# Fitting a nanobody to the strands and loops of a DUF4357 domain

This site on a DUF4357 domain-containing protein from bacteria poses a mixed chemical problem. Its strands expose aromatic and aliphatic side chains, while the neighbouring loops carry amides and charges of both signs. A binder has to cover the nonpolar patches without stranding polar groups that would otherwise be bonded to water.

Target sequence: MCKTFGYFVFSKPKDTVMICDDMLYFKNIMCKRVENGFLVLKGNEVARKYYDYVSSSVKKVIENAKVDDNGILLEDMFFASASSAGSFITGNSVNGLISWKNKSGINLKELI

Starting nanobody (VHH): EVQLVESGGGLVQAGGSLRLSCVASGIGSDLDYMAWYRQPPGNERDWVATIRGDRTGYADSVKGRFTVSRDNAKNTLYLQMNSLEPEDTATYYCWDTQNPIWGQGTLVTVSS

Predicted starting complex, target first:
């Protein structure tokens, strides 16, 4: 990984350098994998309605998020977990490890 | 397979206007979920505007100056750029969020 915040995580299955793509996609929403979490990028649509079983911490994040009248995120938002990032954009409980995928369609679970 | 071709860039004086075009083609192409990004020289791509159905969103730096629109009959996305500033100098890309692909970009240079 990855160039985000200057971080490069070295893991080599067969070669000497693992070059990570730090962009992840779920429901065509982009987030960036960073050193200690996940950054849901501005310009993406986020949920306007949240199911009751979504965690109170995610609901608190949406209350403070800078979102325009059309549901478009105006600032990048940091999440400590992939599942919280996924819940933020969908308004639903999600398994972030299998929901977020890289550009090749590989689940986050296989990238960590 | 979707392909995106941007055009309409060029050299313009500060305070001027340009209209960028992005023609989408290929099986499964449509303009329902599109965005414009820009990459200033030596910097990362940054979000400019999003269109999702009849909803639009704009980065604060361009709000009120730029307008995203589309013509479904021509399968073309537009970015009308008014009151251009030197800081708007960048390569502009369209982005299909339903088929996450980038176009080749079109260079806009704003001179003072």
């Amino acid at each position: 990984m990855c160039k985000t915040f200057g971080y490069f995580v070295f893991s080599k299955p067969k070669d000497t350098v693992m070059i990570c793509d730090d962009m992840l996609y779920f429901k065509n929403i982009m987030c960036k994998r960073v050193e200690n979490g996940f950054l849901v990028l501005k310009g993406n649509e986020v949920a306007r309605k949240y199911y009751d079983y979504v965690s109170s911490s995610v609901k608190k994040v949406i209350e403070n998020a800078k979102v325009d009248d059309n549901g478009i995120l105006l600032e990048d938002m940091f999440f400590a977990s992939a599942s919280s990032a996924g819940s933020f954009i969908t308004g639903n409980s999600v398994n972030g490890l299998i929901s977020w995928k890289n550009k090749s369609g590989i689940n986050l679970k296989e990238l960590i | 397979e979707v392909q995106l071709v941007e055009s309409g860039g060029g050299l313009v004086q500060a305070g001027g206007s340009l209209r960028l075009s992005c023609v989408a083609s290929g099986i499964g192409s449509d303009l329902d979920y599109m965005a414009w990004y820009r990459q200033p020289p030596g910097n990362e791509r940054d979000w400019v505007a999003t269109i999702r159905g009849d909803r639009t969103g704009y980065a604060d730096s361009v709000k009120g100056r730029f307008t995203v629109s589309r013509d479904n009959a021509k399968n073309t996305l537009y970015l009308q750029m008014n009151s251009l500033e030197p800081e708007d100098t960048a390569t502009y890309y369209c982005w299909d969020t339903q088929n996450p692909i980038w176009g080749q970009g079109t260079l806009v240079t704003v001179s003072s």

All structures and binding effects described here were computed, not measured in a laboratory. Residues are numbered sequentially along each chain, without an antibody numbering scheme.

In the starting model, the binder's Trp47 lay against the target's Lys42, Gly43, Ile72 and Leu74. Binder Tyr37 and Trp95 covered target Met30, with Trp95 also reaching Tyr25. The binder's Asp46 and Asp60 formed salt bridges to Lys42 and Lys66 respectively, and its CDR2 loop met the target at Gly43, Glu45 and Asn70.

Each candidate was made from, and compared with, the best design at that point, called the parent.

## 1. Position 97

The first candidate had serine in place of Thr97, a CDR3 residue that only grazed the target's Asn28. Predicted affinity was far lower, and no reliable binding arrangement emerged. Serine keeps the hydroxyl but lacks the methyl branch, which may have helped shape the loop; so faint a contact does not itself explain the loss.

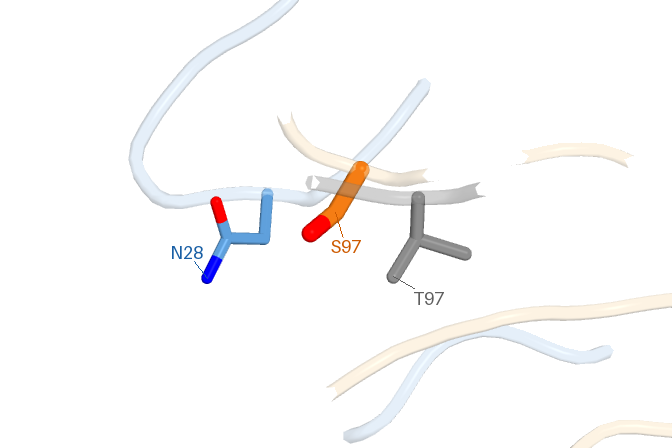
Serine in place of Thr97 near Asn28, with the old side chain gray, the new one orange and target residues blue. Each close-up shows one of several predicted models, with close polar atoms joined by dashes; the text counts only contacts that most of the models share.

## 2. Position 56

Leucine went in place of Thr56 in CDR2, whose backbone hydrogen-bonded to the target's Asn70. The candidate scored level with the parent and was not kept. The bond survived, as expected of one that does not use the side chain, although binder Arg52 no longer lay closely against target Glu45.

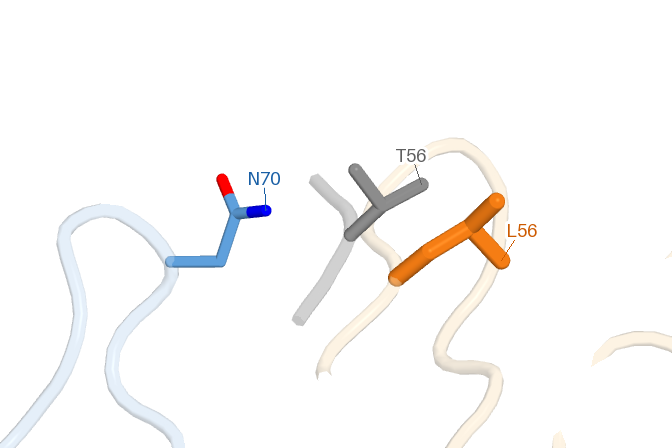
Leucine in place of Thr56, beside target Asn70.

## 3. Position 58

This candidate carried arginine in place of Tyr58, a CDR2 residue at the fringe of the target's Leu74. Predicted affinity was essentially unchanged, and the parent stayed. Arginine made the same glancing contact, suggesting that neither ring nor charge mattered much here.

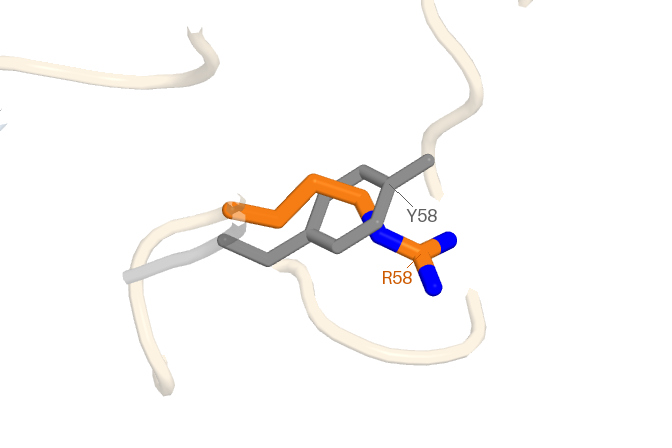
Arginine in place of Tyr58, with no target residue near enough to draw.

## 4. Positions 30, 98 and 100

Three mutations came together: glutamate in place of Asp30 in CDR1, and in CDR3 aspartate in place of Gln98 and isoleucine in place of Pro100. Of the old residues, only Gln98 touched the target, brushing Asn28. The modelled interaction was about as strong as before, so none was kept.

Binder Glu30 stayed clear of the target, the Asp98 backbone bonded to Asn28, and Ile100 settled against Tyr25 and Asn28. Binder Tyr33 also reached Ile29 and the Glu45 backbone, and Thr50 met Ile72. These added contacts brought no net predicted benefit.

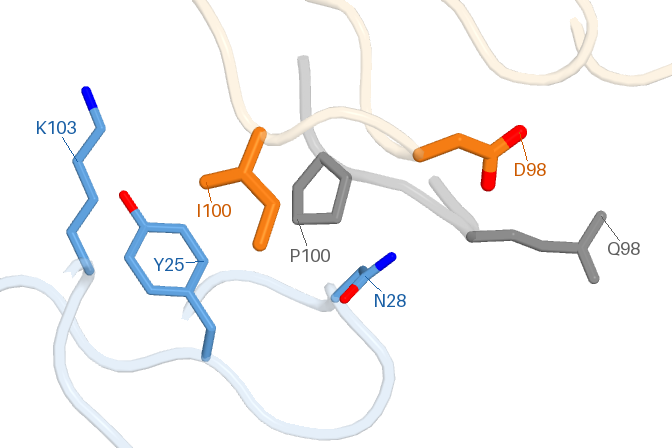
Isoleucine in place of Pro100 and aspartate in place of Gln98, with target Tyr25, Asn28 and Lys103.

## 5. Position 50

Aspartate was put in place of Thr50, which hydrogen-bonded from CDR2 to the backbone of target Gly43. This was a much poorer predicted binder, with no dependable placement on the target. A carboxylate cannot donate a hydrogen bond as a hydroxyl does, and it was probably costly to bury next to Gly43 and the nonpolar Ile72.

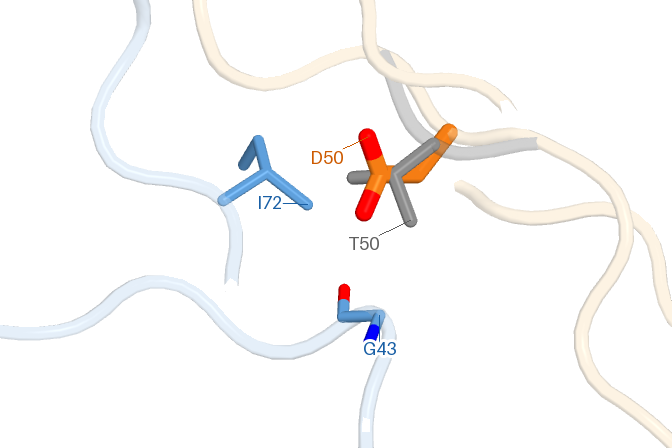
Aspartate in place of Thr50, overlaid on the parent's pose near target Gly43 and Ile72.

## 6. Position 97

Next came valine in place of Thr97, the residue skimming target Asn28. The candidate scored below the parent, and its position on the target was uncertain. Valine keeps threonine's branched shape without the hydroxyl. Taken with the larger loss for serine, this suggests that both features were useful.

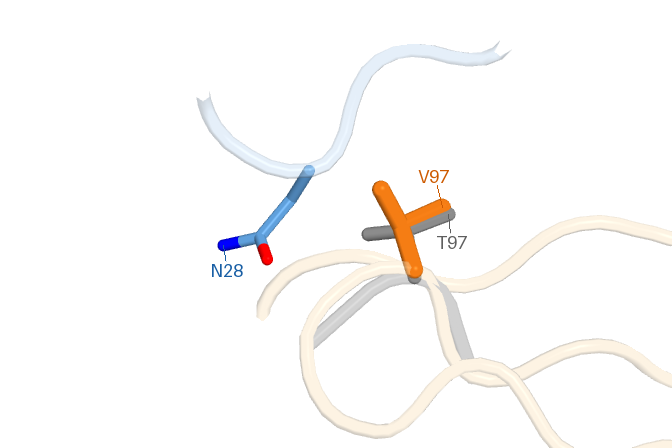
Valine in place of Thr97, near target Asn28.

## 7. Positions 50, 55 and 97

This candidate combined methionine in place of Thr50, tyrosine in place of Arg55 and serine in place of Thr97. Thr50 had bonded to the target's Gly43 backbone, and Thr97 had grazed Asn28. Arg55, in CDR2, had paired with Glu45, leaned on Asn70 and bonded to its backbone.

The set was predicted to destabilize the complex severely, and no convincing pose was found. Ser97 alone had done comparable damage, so the other mutations could not be judged.

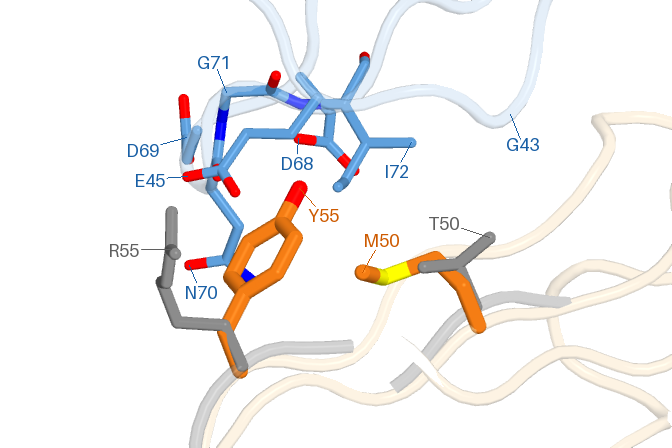
Tyrosine in place of Arg55 and methionine in place of Thr50, overlaid on the parent's pose with target Gly43, Glu45, Asn70 and Ile72.

## 8. Position 52

Threonine stood in place of Arg52, a CDR2 residue that lay along target Glu45 and formed a salt bridge with it. Predicted affinity hardly moved, and arginine was retained. Threonine hydrogen-bonded to the same glutamate, so a neutral polar partner apparently sufficed.

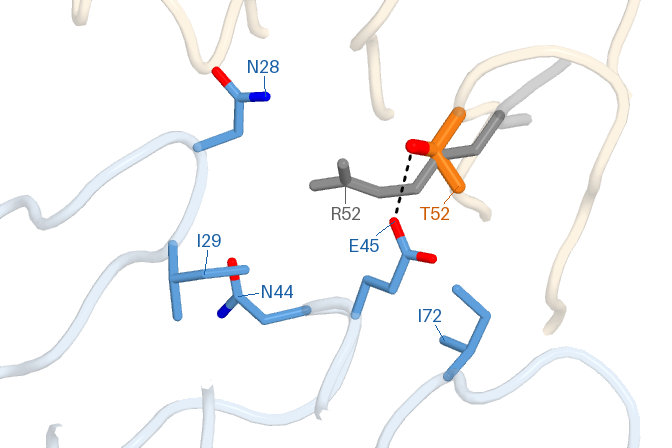
Threonine in place of Arg52, with target Asn28, Ile29, Asn44, Glu45 and Ile72.

## 9. Position 57

Serine was introduced in place of Gly57, where CDR2 passed lightly over the target's Asp68 and Ile72. The modelled interaction got stronger, and this candidate became the parent.

Ser57 hydrogen-bonded to Asp68 and Asn70 and rested against Ile72. A small hydroxyl side chain plausibly satisfied this polar loop without crowding it. The pose shifted too, costing the bond from binder Thr50 to Gly43, the close fit of Arg52 against Glu45 and the salt bridge from Arg55 to Glu45. The new arrangement seemingly outweighed those losses.

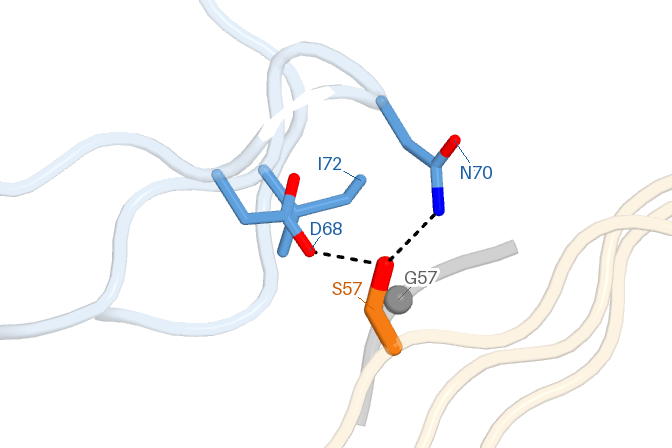
Serine in place of Gly57, with target Asp68, Asn70 and Ile72.

## 10. Position 33

The candidate had lysine in place of Tyr33, a CDR1 residue that now hydrogen-bonded to target Glu45. It scored about the same as the parent and was set aside. Despite its complementary charge, lysine found no lasting partner. Binder Arg52 regained its fit against Glu45, and binder Arg55 was no longer close to the like-charged target Arg48, which may have compensated.

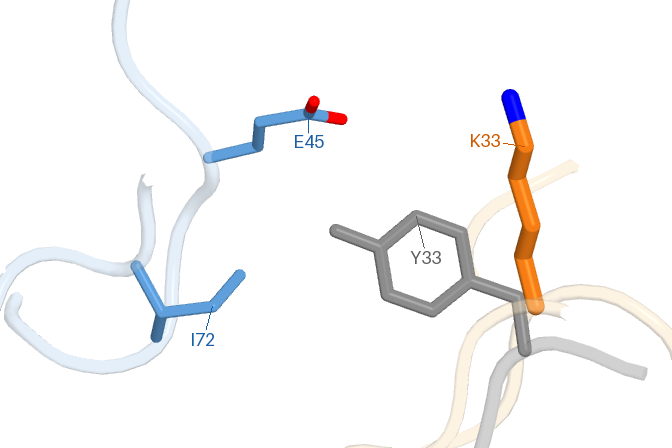
Lysine in place of Tyr33, with target Glu45 and Ile72.

## 11. Position 57

Isoleucine was tried in place of Ser57, which bonded to the target's Asp68 and Asn70 and touched Ile72. Predicted affinity fell sharply, and the binder had no well-defined pose. Glycine had been tolerated without a hydroxyl, so the branched, nonpolar bulk probably did harm beyond removing the hydrogen bonds.

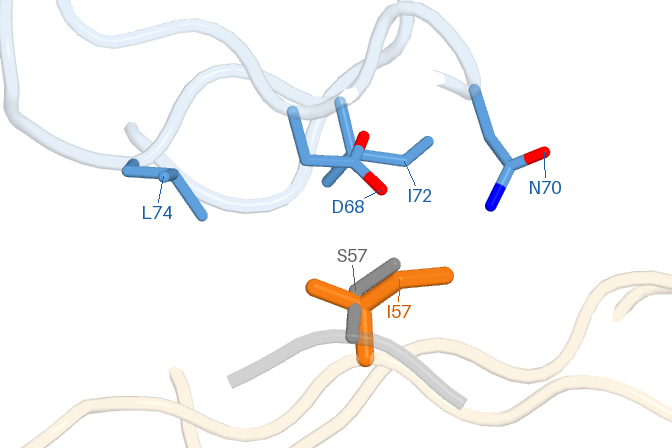
Isoleucine in place of Ser57, with target Asp68, Asn70, Ile72 and Leu74.

## 12. Position 100

Leucine went in place of Pro100, which in this parent sat against target Tyr25. The result was a better predicted binder, and it became the new parent. Leu100 lay against Asn28, and later models placed it against Tyr25 as well. Its longer reach, or the release of proline's backbone constraint, may have helped CDR3 fit this edge of the site.

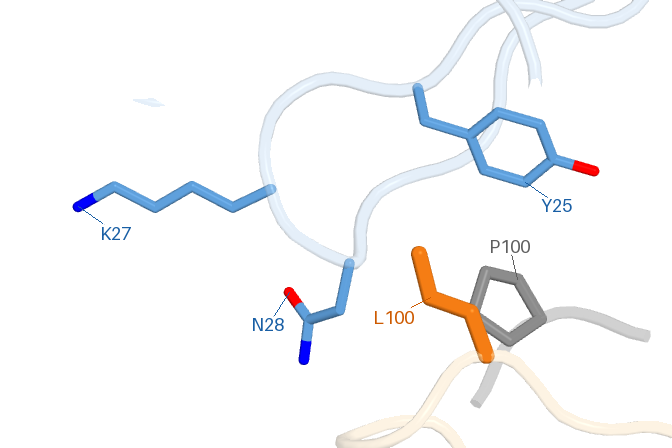
Leucine in place of Pro100, with target Tyr25, Lys27 and Asn28.

## 13. Positions 32, 98 and 99

This candidate carried tyrosine in place of Asp32 in CDR1, with aspartate in place of Gln98 and arginine in place of Asn99 in CDR3. None of the old residues held a persistent contact with the target. Together the mutations were predicted to stabilize the complex, and all three were carried forward.

Binder Tyr32 and Arg99 remained unengaged, and Asp98 only brushed Asn28, but Thr97 now fitted against Asn28. An indirect effect on loop shape is plausible, though no single mutation can be credited.

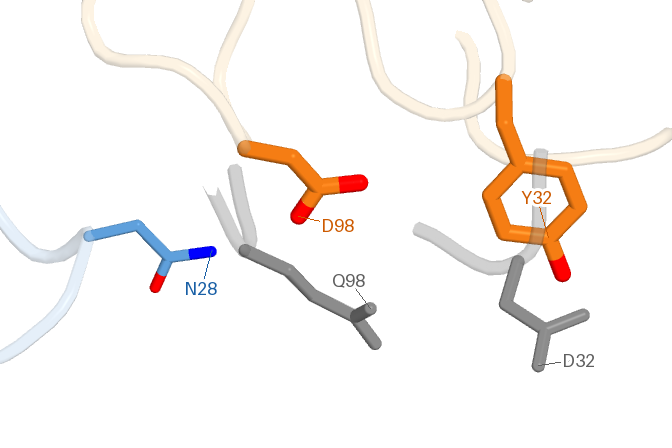
Aspartate in place of Gln98 and tyrosine in place of Asp32, with target Asn28.

## 14. Positions 55, 95 and 97

The mutations were threonine in place of Arg55, methionine in place of Trp95 and tyrosine in place of Thr97. Arg55 had rested on target Asn70, Trp95 in CDR3 on Tyr25 and Met30, and Thr97 on Asn28. The modelled interaction became much weaker.

In a shifted pose, binder Thr55 scarcely reached Asn70, Met95 kept only a faint contact with Met30, and Tyr97 bonded to the Gly43 backbone. Losing the broad indole ring over a nonpolar patch is a plausible cause, but it was not isolated.

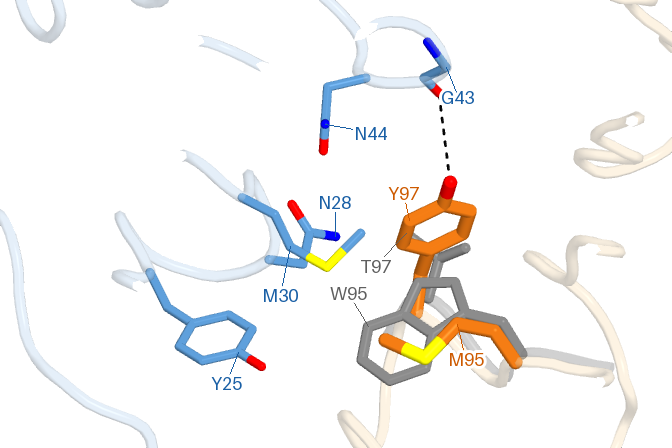
Tyrosine in place of Thr97 and methionine in place of Trp95, with target Tyr25, Asn28, Met30, Gly43 and Asn44.

## 15. Positions 28, 97 and 100

Glutamate in place of Gly28 in CDR1 was combined with valine in place of Thr97 and isoleucine in place of Leu100. Gly28 had no regular partner, Thr97 touched target Asn28, and Leu100 touched Tyr25 and Asn28. Predicted affinity was lower.

All three positions kept their contact patterns, while binder Tyr33 gained a hydrogen bond to Glu45 and binder Glu44 came against Lys32. The contacts do not explain the decline, although valine at 97 had also been unfavorable alone.

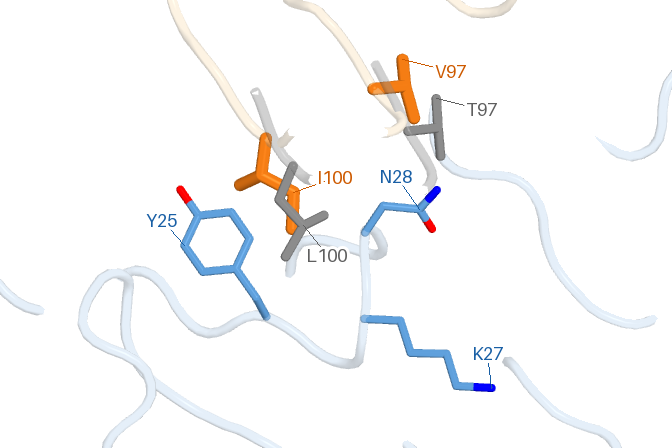
Isoleucine in place of Leu100 and valine in place of Thr97, with target Tyr25, Lys27 and Asn28.

## 16. Positions 56, 57 and 98

This candidate had isoleucine in place of Thr56, tyrosine in place of Ser57 and asparagine in place of Asp98. The Thr56 backbone had bonded to target Asn70, Ser57 had engaged Asp68, Asn70 and Ile72, and Asp98 had skimmed Asn28. It scored far below the parent and could not be placed with confidence. Given the earlier isoleucine result at 57, the bulky tyrosine is the likeliest cause, though this remains an inference.

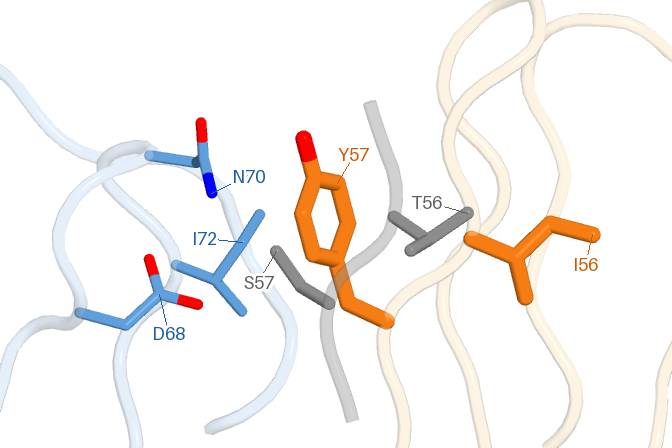
Tyrosine in place of Ser57 and isoleucine in place of Thr56, with target Asp68, Asn70 and Ile72.

## 17. Position 57

Arginine was put in place of Ser57, the partner of target Asp68, Asn70 and Ile72. It made a far poorer predicted binder, without a trustworthy pose. Arginine could in principle pair with Asp68, so its failure alongside isoleucine points to limited room more than to polarity.

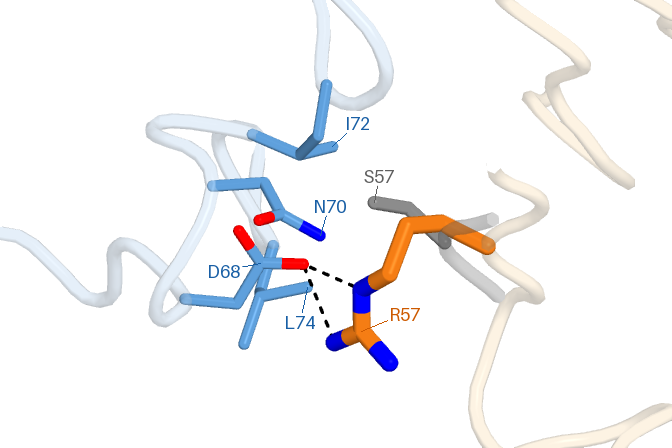
Arginine in place of Ser57, with target Asp68, Asn70, Ile72 and Leu74.

## 18. Position 56

Asparagine went in place of Thr56, whose backbone still bonded to target Asn70. The modelled interaction was neither stronger nor weaker to any clear degree, and threonine stayed. The backbone bond persisted, and binder Asp98 gained a hydrogen bond to Asn28. As with leucine, the side chain at 56 seemed to matter little.

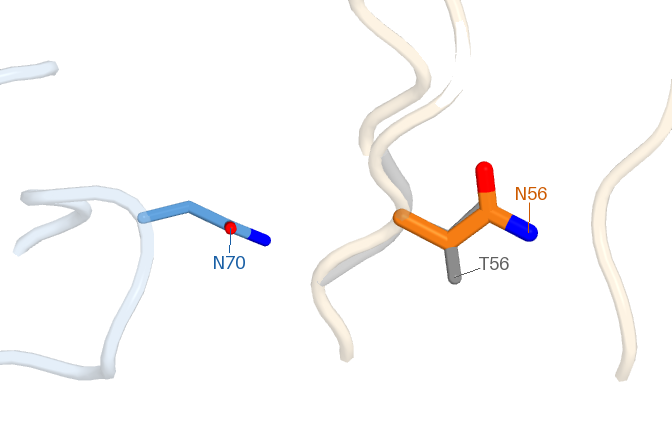
Asparagine in place of Thr56, beside target Asn70.

## 19. Position 55

The candidate carried proline in place of Arg55, which lay against target Asn70. It was predicted to destabilize the complex and was dropped. Proline made only marginal contact with Asn70, and a new bond from binder Asp98 to Asn28 did not compensate. The ring probably gave up useful reach and may have strained the CDR2 turn.

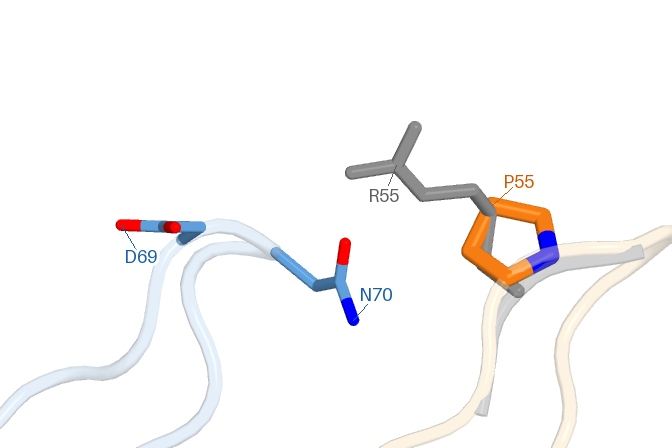
Proline in place of Arg55, with target Asp69 and Asn70.

## The best design

Candidate 13 was the best overall, with far higher predicted affinity than the starting nanobody and a confidently modelled interface. It carried five mutations from the start: Tyr32, Ser57, Asp98, Arg99 and Leu100.

Final sequence: EVQLVESGGGLVQAGGSLRLSCVASGIGSDLYYMAWYRQPPGNERDWVATIRGDRTSYADSVKGRFTVSRDNAKNTLYLQMNSLEPEDTATYYCWDTDRLIWGQGTLVTVSS

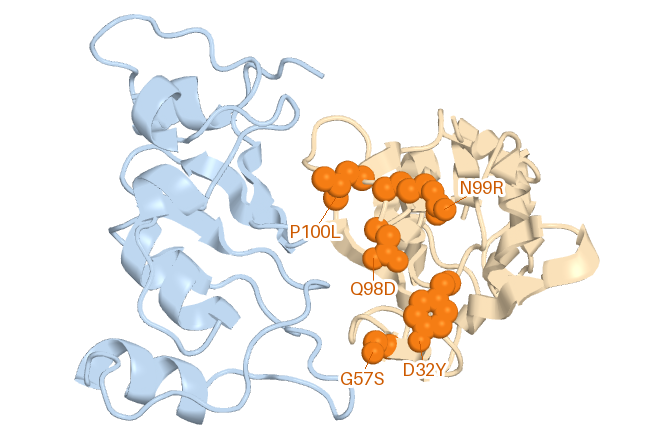
The whole final complex, with the target pale blue, the binder pale orange and the side chains that differ from the start shown as orange spheres.

## What the predictions favor at this site

The best model covered the nonpolar surface with aromatic side chains: binder Tyr37, Trp95 and Trp102 over target Met30, Trp95 over Tyr25, and Trp47 across Lys42, Gly43, Ile72 and Leu74. Salt bridges joined binder Glu44 to Lys32, Asp46 to Lys42 and Arg52 to Glu45. Of these binder positions, only 52 was tested alone, and it also accepted threonine.

At the target's Asp68–Ile72 loop, the predictions favor a small hydrogen-bonding serine at binder position 57, a backbone bond from 56 and arginine's reach at 55. Near Tyr25 and Asn28, they favor threonine at 97 and leucine at 100, with Tyr32, Asp98 and Arg99 supported only as a set. Positions 33, 56 and 58 tolerated the single mutations tried.

They argue against bulk at 57, proline at 55, serine or valine at 97 and, at least in the starting pose, aspartate at 50. Extra contacts alone were no guide to higher predicted affinity.